Our target is the Miro domain of human mitochondrial Rho GTPase 1, and our binder is a nanobody. The site spans a strand, nearby helices and the loops around them.

Here is the target: KKDVRILLVGEPRVGKTSLIMSLVSEEFPEEVPPRAEEITIPADVTPERVPTHIVDYSEAEQSDEQLHQEISQANVICIVYAVNNKHSIDKVTSRWIPLINERTDKDSRLPLILVGNKSDLVEYSSMETILPIMNQYTEIETCVECSAKNLKNISELFYYAQKAVLH

And here is the starting nanobody: QVQLVESGGGLVQAGGSLRLSCAASGFTNSLRNMAWFRRAPGKEREFVAYIIGDGGITEYTDSVKGRFTISRDHAKNTVSLQMNSLRPEDTAVYYCAKLRYVSGRFGYYWGQGTRVTVSA

Numbering runs sequentially along each chain, with no antibody scheme. Initially, the binder's CDR3 lies against target Leu23, Val24 and the stretch from Ile39 to Val45. CDR2 meets the target helix bearing Glu156 and Tyr159, while CDR1 reaches target Glu26 and Leu151.

Every structure, gain, loss and tie here is a computational estimate, not a measurement. We compare each variant with the reference, the best design so far, and substitutions always belong to the binder.

## Variant 1

Asp54Ser with Phe106Leu greatly weakens predicted affinity. Leucine keeps the backbone hydrogen bond to target Thr40 but loses the ring's contacts with Leu23, Val24 and Ile39. Serine adds a hydrogen bond to target Glu156. Lost hydrophobic contact is a plausible cause, though the two substitutions cannot be separated.

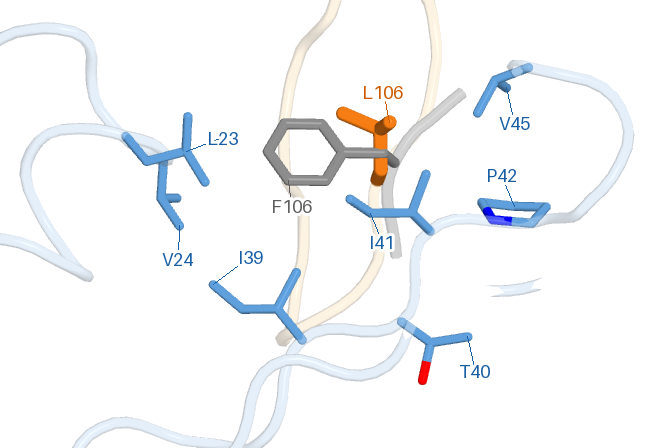
Phe106Leu, old side chain gray and new orange, is shown with target residues including Leu23, Val24 and Ile39 in blue. Dashes in these pictures mark polar contacts in a single prediction; the description keeps to bonds found in a majority of the models.

## Variant 2

With Phe106Val, the modelled complex seems more loosely bound. Valine still touches target Val24 and Ile41 but no longer reaches Leu23 or Ile39. A small branched side chain apparently cannot cover this hydrophobic patch as phenylalanine does.

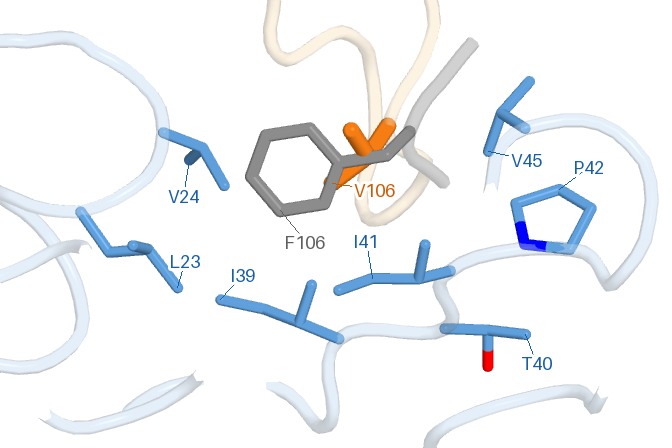
Phe106Val is shown with target Leu23, Val24, Ile39 and Ile41.

## Variant 3

After Tyr108Trp, the binder is predicted to gain slightly in affinity, and this becomes the reference. Both rings rest against target Val45, but the hydrogen bond moves from that residue's backbone to Asp44's. Binder Leu99 also meets target Val45, suggesting a marginally snugger fit.

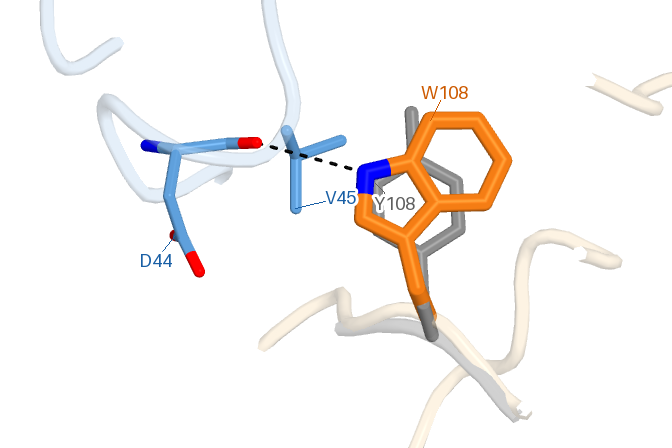
Tyr108Trp appears beside target Asp44 and Val45.

## Variant 4

Carrying Phe106Trp, the binder is expected to attach far less firmly. Tryptophan keeps the hydrophobic contacts and adds target Pro42, but binder positions 104 and 106 lose their backbone hydrogen bonds to target Thr40. The larger ring probably pushes CDR3 off the strand.

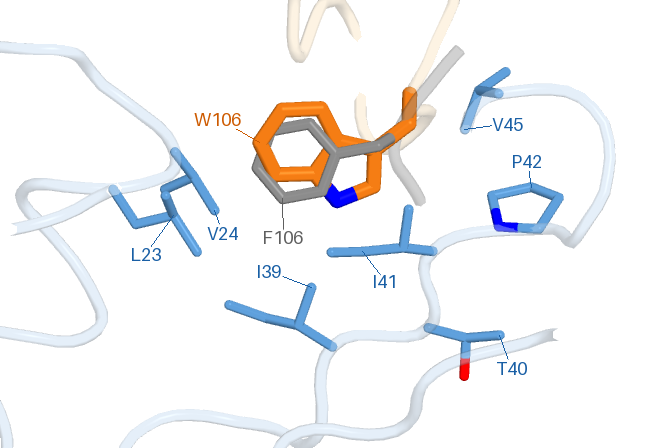
Phe106Trp is shown with target Leu23, Val24, Thr40 and Pro42.

## Variant 5

The predicted effect of Arg32Gly with Trp108Tyr is weaker binding. Glycine gives up arginine's contact and hydrogen bond with target Leu151, while tyrosine returns its hydrogen bond to target Val45, undoing the earlier substitution. Both may contribute.

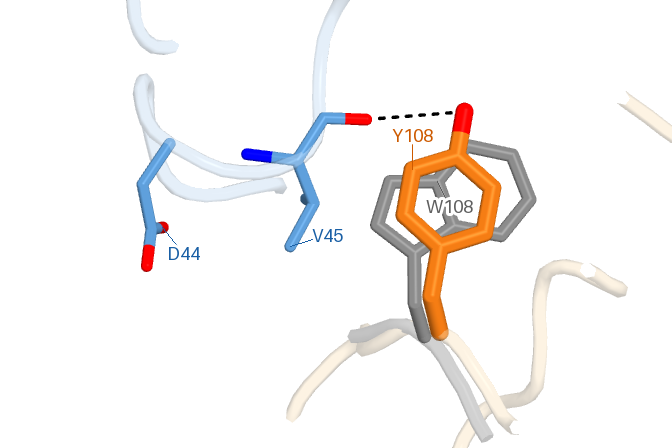
Trp108Tyr appears beside target Asp44 and Val45.

## Variant 6

Arg100Gly with Trp108Tyr lowers computed affinity. Binder position 100 has no lasting target contact before or after, yet binder Gly104 loses its backbone bond to target Thr40. Glycine may loosen CDR3, adding to the small cost of restoring tyrosine.

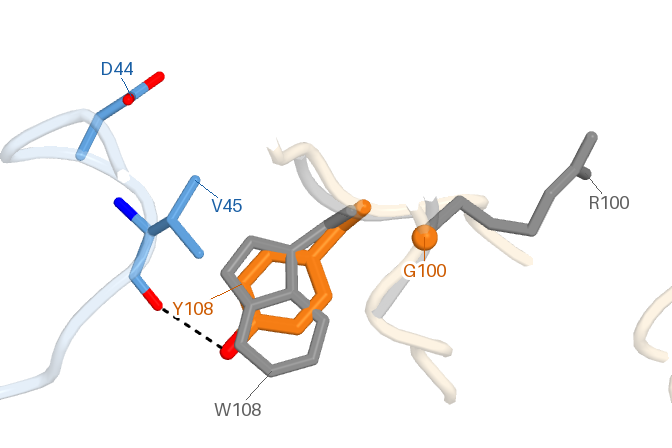
Trp108Tyr and Arg100Gly are shown with target Asp44 and Val45.

## Variant 7

With Arg105His, the modelled complex seems about as tightly bound, so the reference stands. Either residue leans on target Thr40, suggesting that this CDR3 position needs neither arginine's length nor its charge.

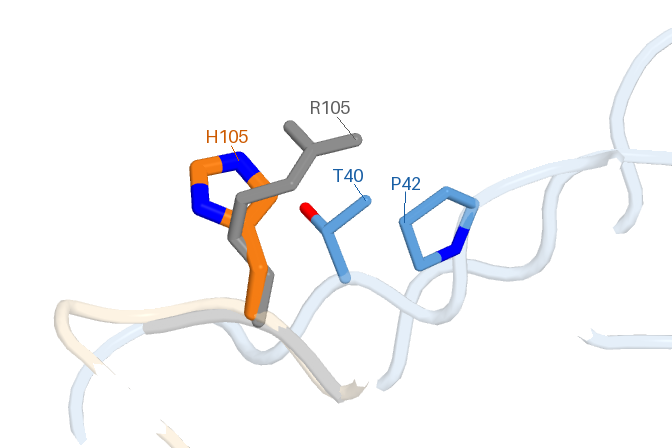
Arg105His appears beside target Thr40 and Pro42.

## Variant 8

After Gly53Ser and Glu59Tyr, the binder shows a large predicted loss in affinity. In the reference, binder Glu59 hydrogen-bonds to target Tyr159 and forms a salt bridge with Lys163, which neutral tyrosine cannot do. But this variant cannot be placed reliably on the target, so its contacts offer no explanation.

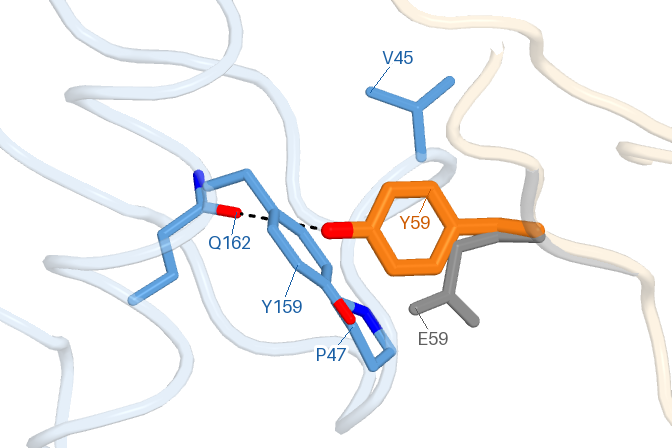
Glu59Tyr is shown near target Pro47 and Tyr159, with the old binder overlaid on the new pose.

## Variant 9

Carrying Arg32Gly alone, the binder is expected to attach less firmly. This CDR1 position lets go of target Leu151 and only grazes Glu26. Binder Lys98 also loses its salt bridge to target Glu26, so the disturbance seems to spread.

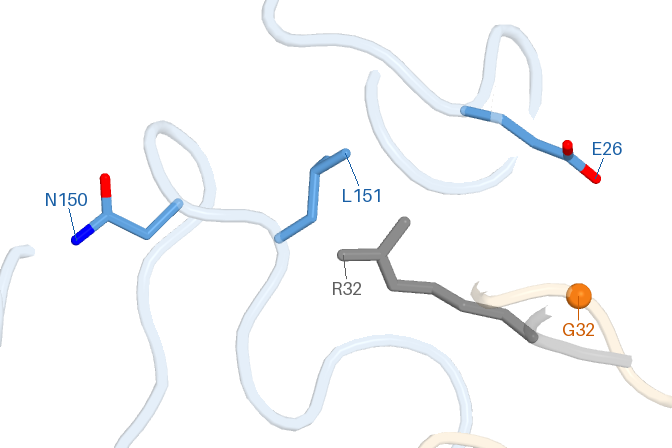
Arg32Gly is shown with target Glu26, Asn150 and Leu151.

## Variant 10

The predicted effect of Gly53Tyr is much weaker binding. Tyrosine makes little contact itself, and its binder neighbours Asp54 and Gly55 lose their backbone hydrogen bonds to target Glu156. Glycine probably permits the CDR2 shape that points those backbone groups at the carboxylate.

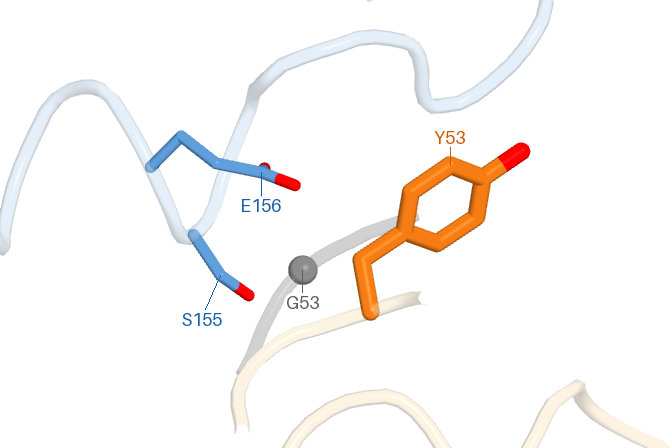
Gly53Tyr appears beside target Ser155 and Glu156.

## Variant 11

Tyr50Phe with Val102Gly improves predicted affinity, and both enter the reference. Without its hydroxyl, the CDR2 ring keeps target Pro47 and also meets Tyr159, surroundings that suit a nonpolar group. Binder position 102 has no stable contact either way. It could still affect loop shape, so the credit belongs to the pair.

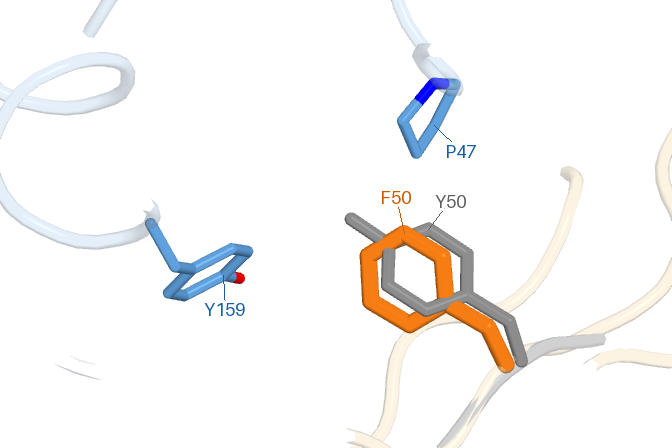
Tyr50Phe is shown with target Pro47 and Tyr159.

## Variant 12

With Arg105Lys, the modelled complex seems roughly as tightly bound, and we keep arginine. Lysine preserves both the positive charge and the contact with target Thr40, so little changes locally.

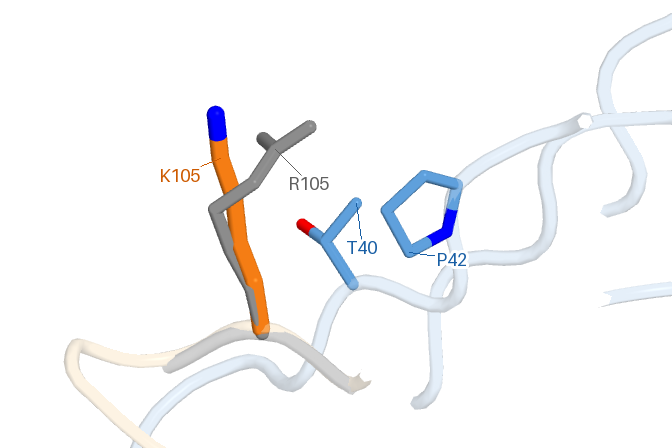
Arg105Lys appears beside target Thr40 and Pro42.

## Variant 13

After Arg32Gly on the updated reference, computed affinity falls sharply. Again the contact and hydrogen bond with target Leu151 disappear. Farther away, binder Phe50 leaves target Tyr159 and binder Gly104 loses its bond to target Thr40, which may explain the larger penalty.

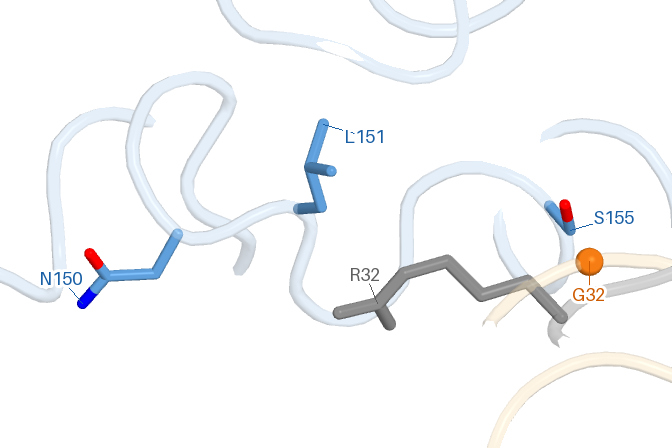
Arg32Gly is shown with target Asn150, Leu151 and Ser155.

## Variant 14

Carrying Gly107Tyr, the binder is predicted to attach more firmly, giving us a new reference. Tyrosine, like glycine, only brushes target Val45. However, binder Arg105 now reaches target Pro42, and binder Trp108 hydrogen-bonds to the backbone of target Val45. The benefit may be indirect, through a better-seated CDR3.

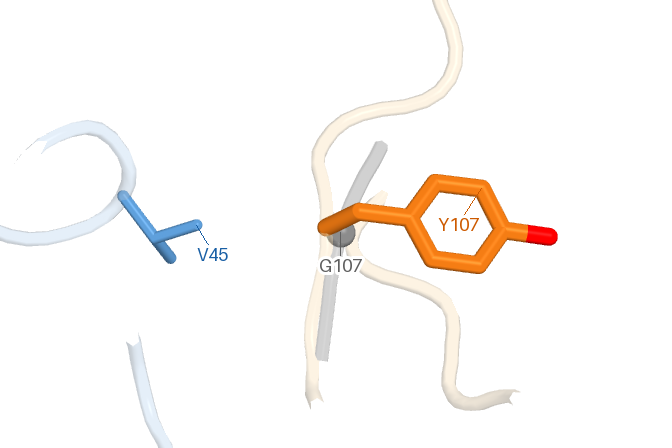
Gly107Tyr appears beside target Val45.

## Variant 15

The expected effect of Arg32Trp with Ile57His is weaker binding. Tryptophan keeps target Leu151 and adds Glu26 and Ile154. Histidine holds only target Tyr159, where isoleucine also covered Glu156 and Tyr160. Poorer helix coverage may outweigh the new contacts, although neither substitution is tested alone.

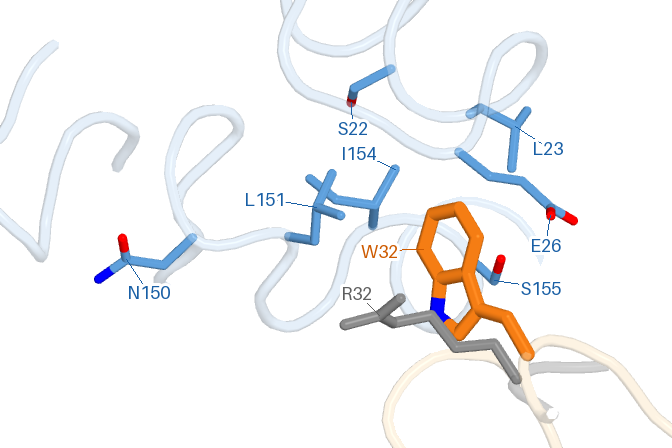
Arg32Trp is shown with target Glu26, Leu151 and Ile154.

## Variant 16

Arg105Asn leaves predicted affinity essentially as it is, and the reference stays. The shorter, neutral asparagine keeps target Pro42 but loses Thr40, apparently at little cost.

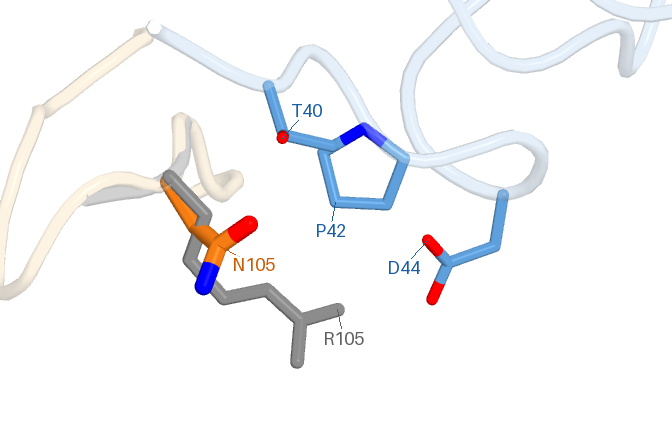
Arg105Asn appears with target Thr40, Pro42 and Asp44.

## Variant 17

With Arg105Phe, the modelled complex seems about as tightly bound, so arginine remains. The ring touches target Thr40 and Pro42 just as arginine does. Charged, polar and aromatic residues all seem acceptable here.

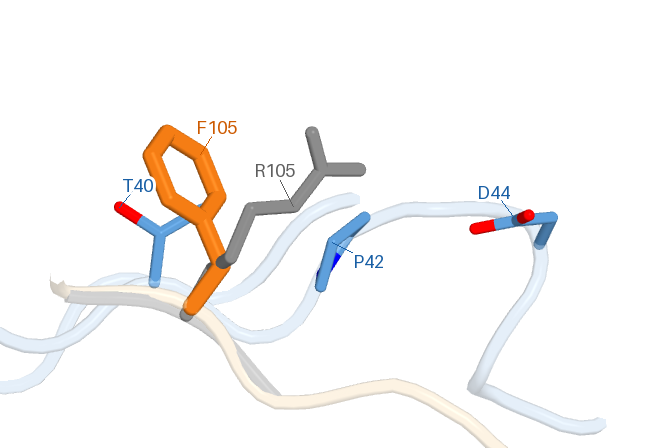
Arg105Phe appears with target Thr40, Pro42 and Asp44.

## Variant 18

After Arg32Gly and Asp54Asn, predicted affinity is about level with the reference, which we keep. Glycine loses target Leu151, while asparagine trades aspartate's salt bridge with target Lys152 for a hydrogen bond to Leu151's backbone. That might compensate for the missing arginine, but the reference has also changed since Arg32Gly was tried alone.

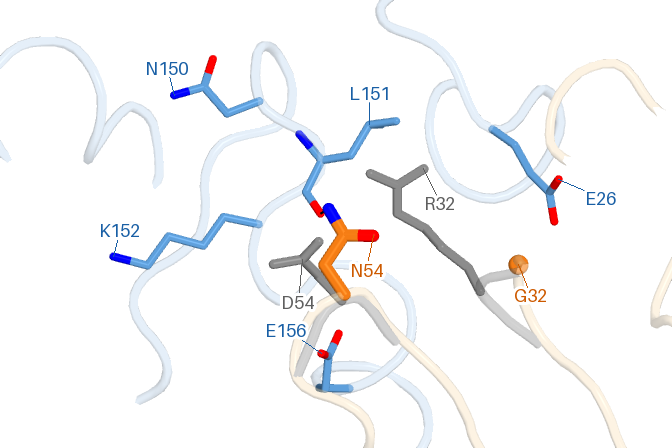
Asp54Asn and Arg32Gly are shown with target Glu26, Leu151, Lys152 and Glu156.

## The resulting design

The best design carries Tyr50Phe, Val102Gly, Gly107Tyr and Tyr108Trp. It is predicted to bind far better than the start, with a confidently modelled interface.

Here is its sequence: QVQLVESGGGLVQAGGSLRLSCAASGFTNSLRNMAWFRRAPGKEREFVAFIIGDGGITEYTDSVKGRFTISRDHAKNTVSLQMNSLRPEDTAVYYCAKLRYGSGRFYWYWGQGTRVTVSA

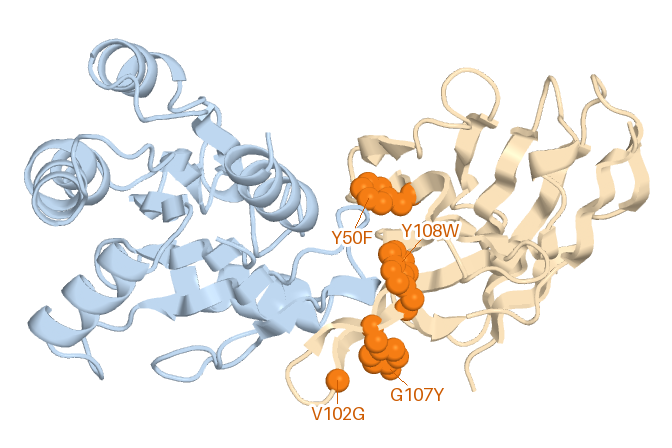
The whole complex is shown with the target pale blue, the binder pale orange and the changed side chains as orange spheres.

So what does this target want? In the binder's CDR3, the predictions favor phenylalanine at 106, covering target Leu23, Val24, Ile39 and Ile41 while the loop's backbone pairs with Thr40. They also favor tyrosine at binder position 107 and, slightly, tryptophan at 108, whereas 105 tolerates varied chemistry.

In CDR2, the favored design keeps Gly53 beside the backbone groups that hold target Glu156, hydrophobic Ile57 against the helix, and acidic Glu59 opposite target Lys163, though binder positions 57 and 59 are never changed alone. Binder Phe50 is favored together with Gly102. In CDR1, the predictions favor Arg32 against target Leu151.

They argue against smaller aliphatic residues or a larger ring at binder position 106, bulk at 53, and glycine at 32 on its own. Above all, they favor side chains that fit without disturbing the backbone hydrogen bonds to target Thr40 and Glu156.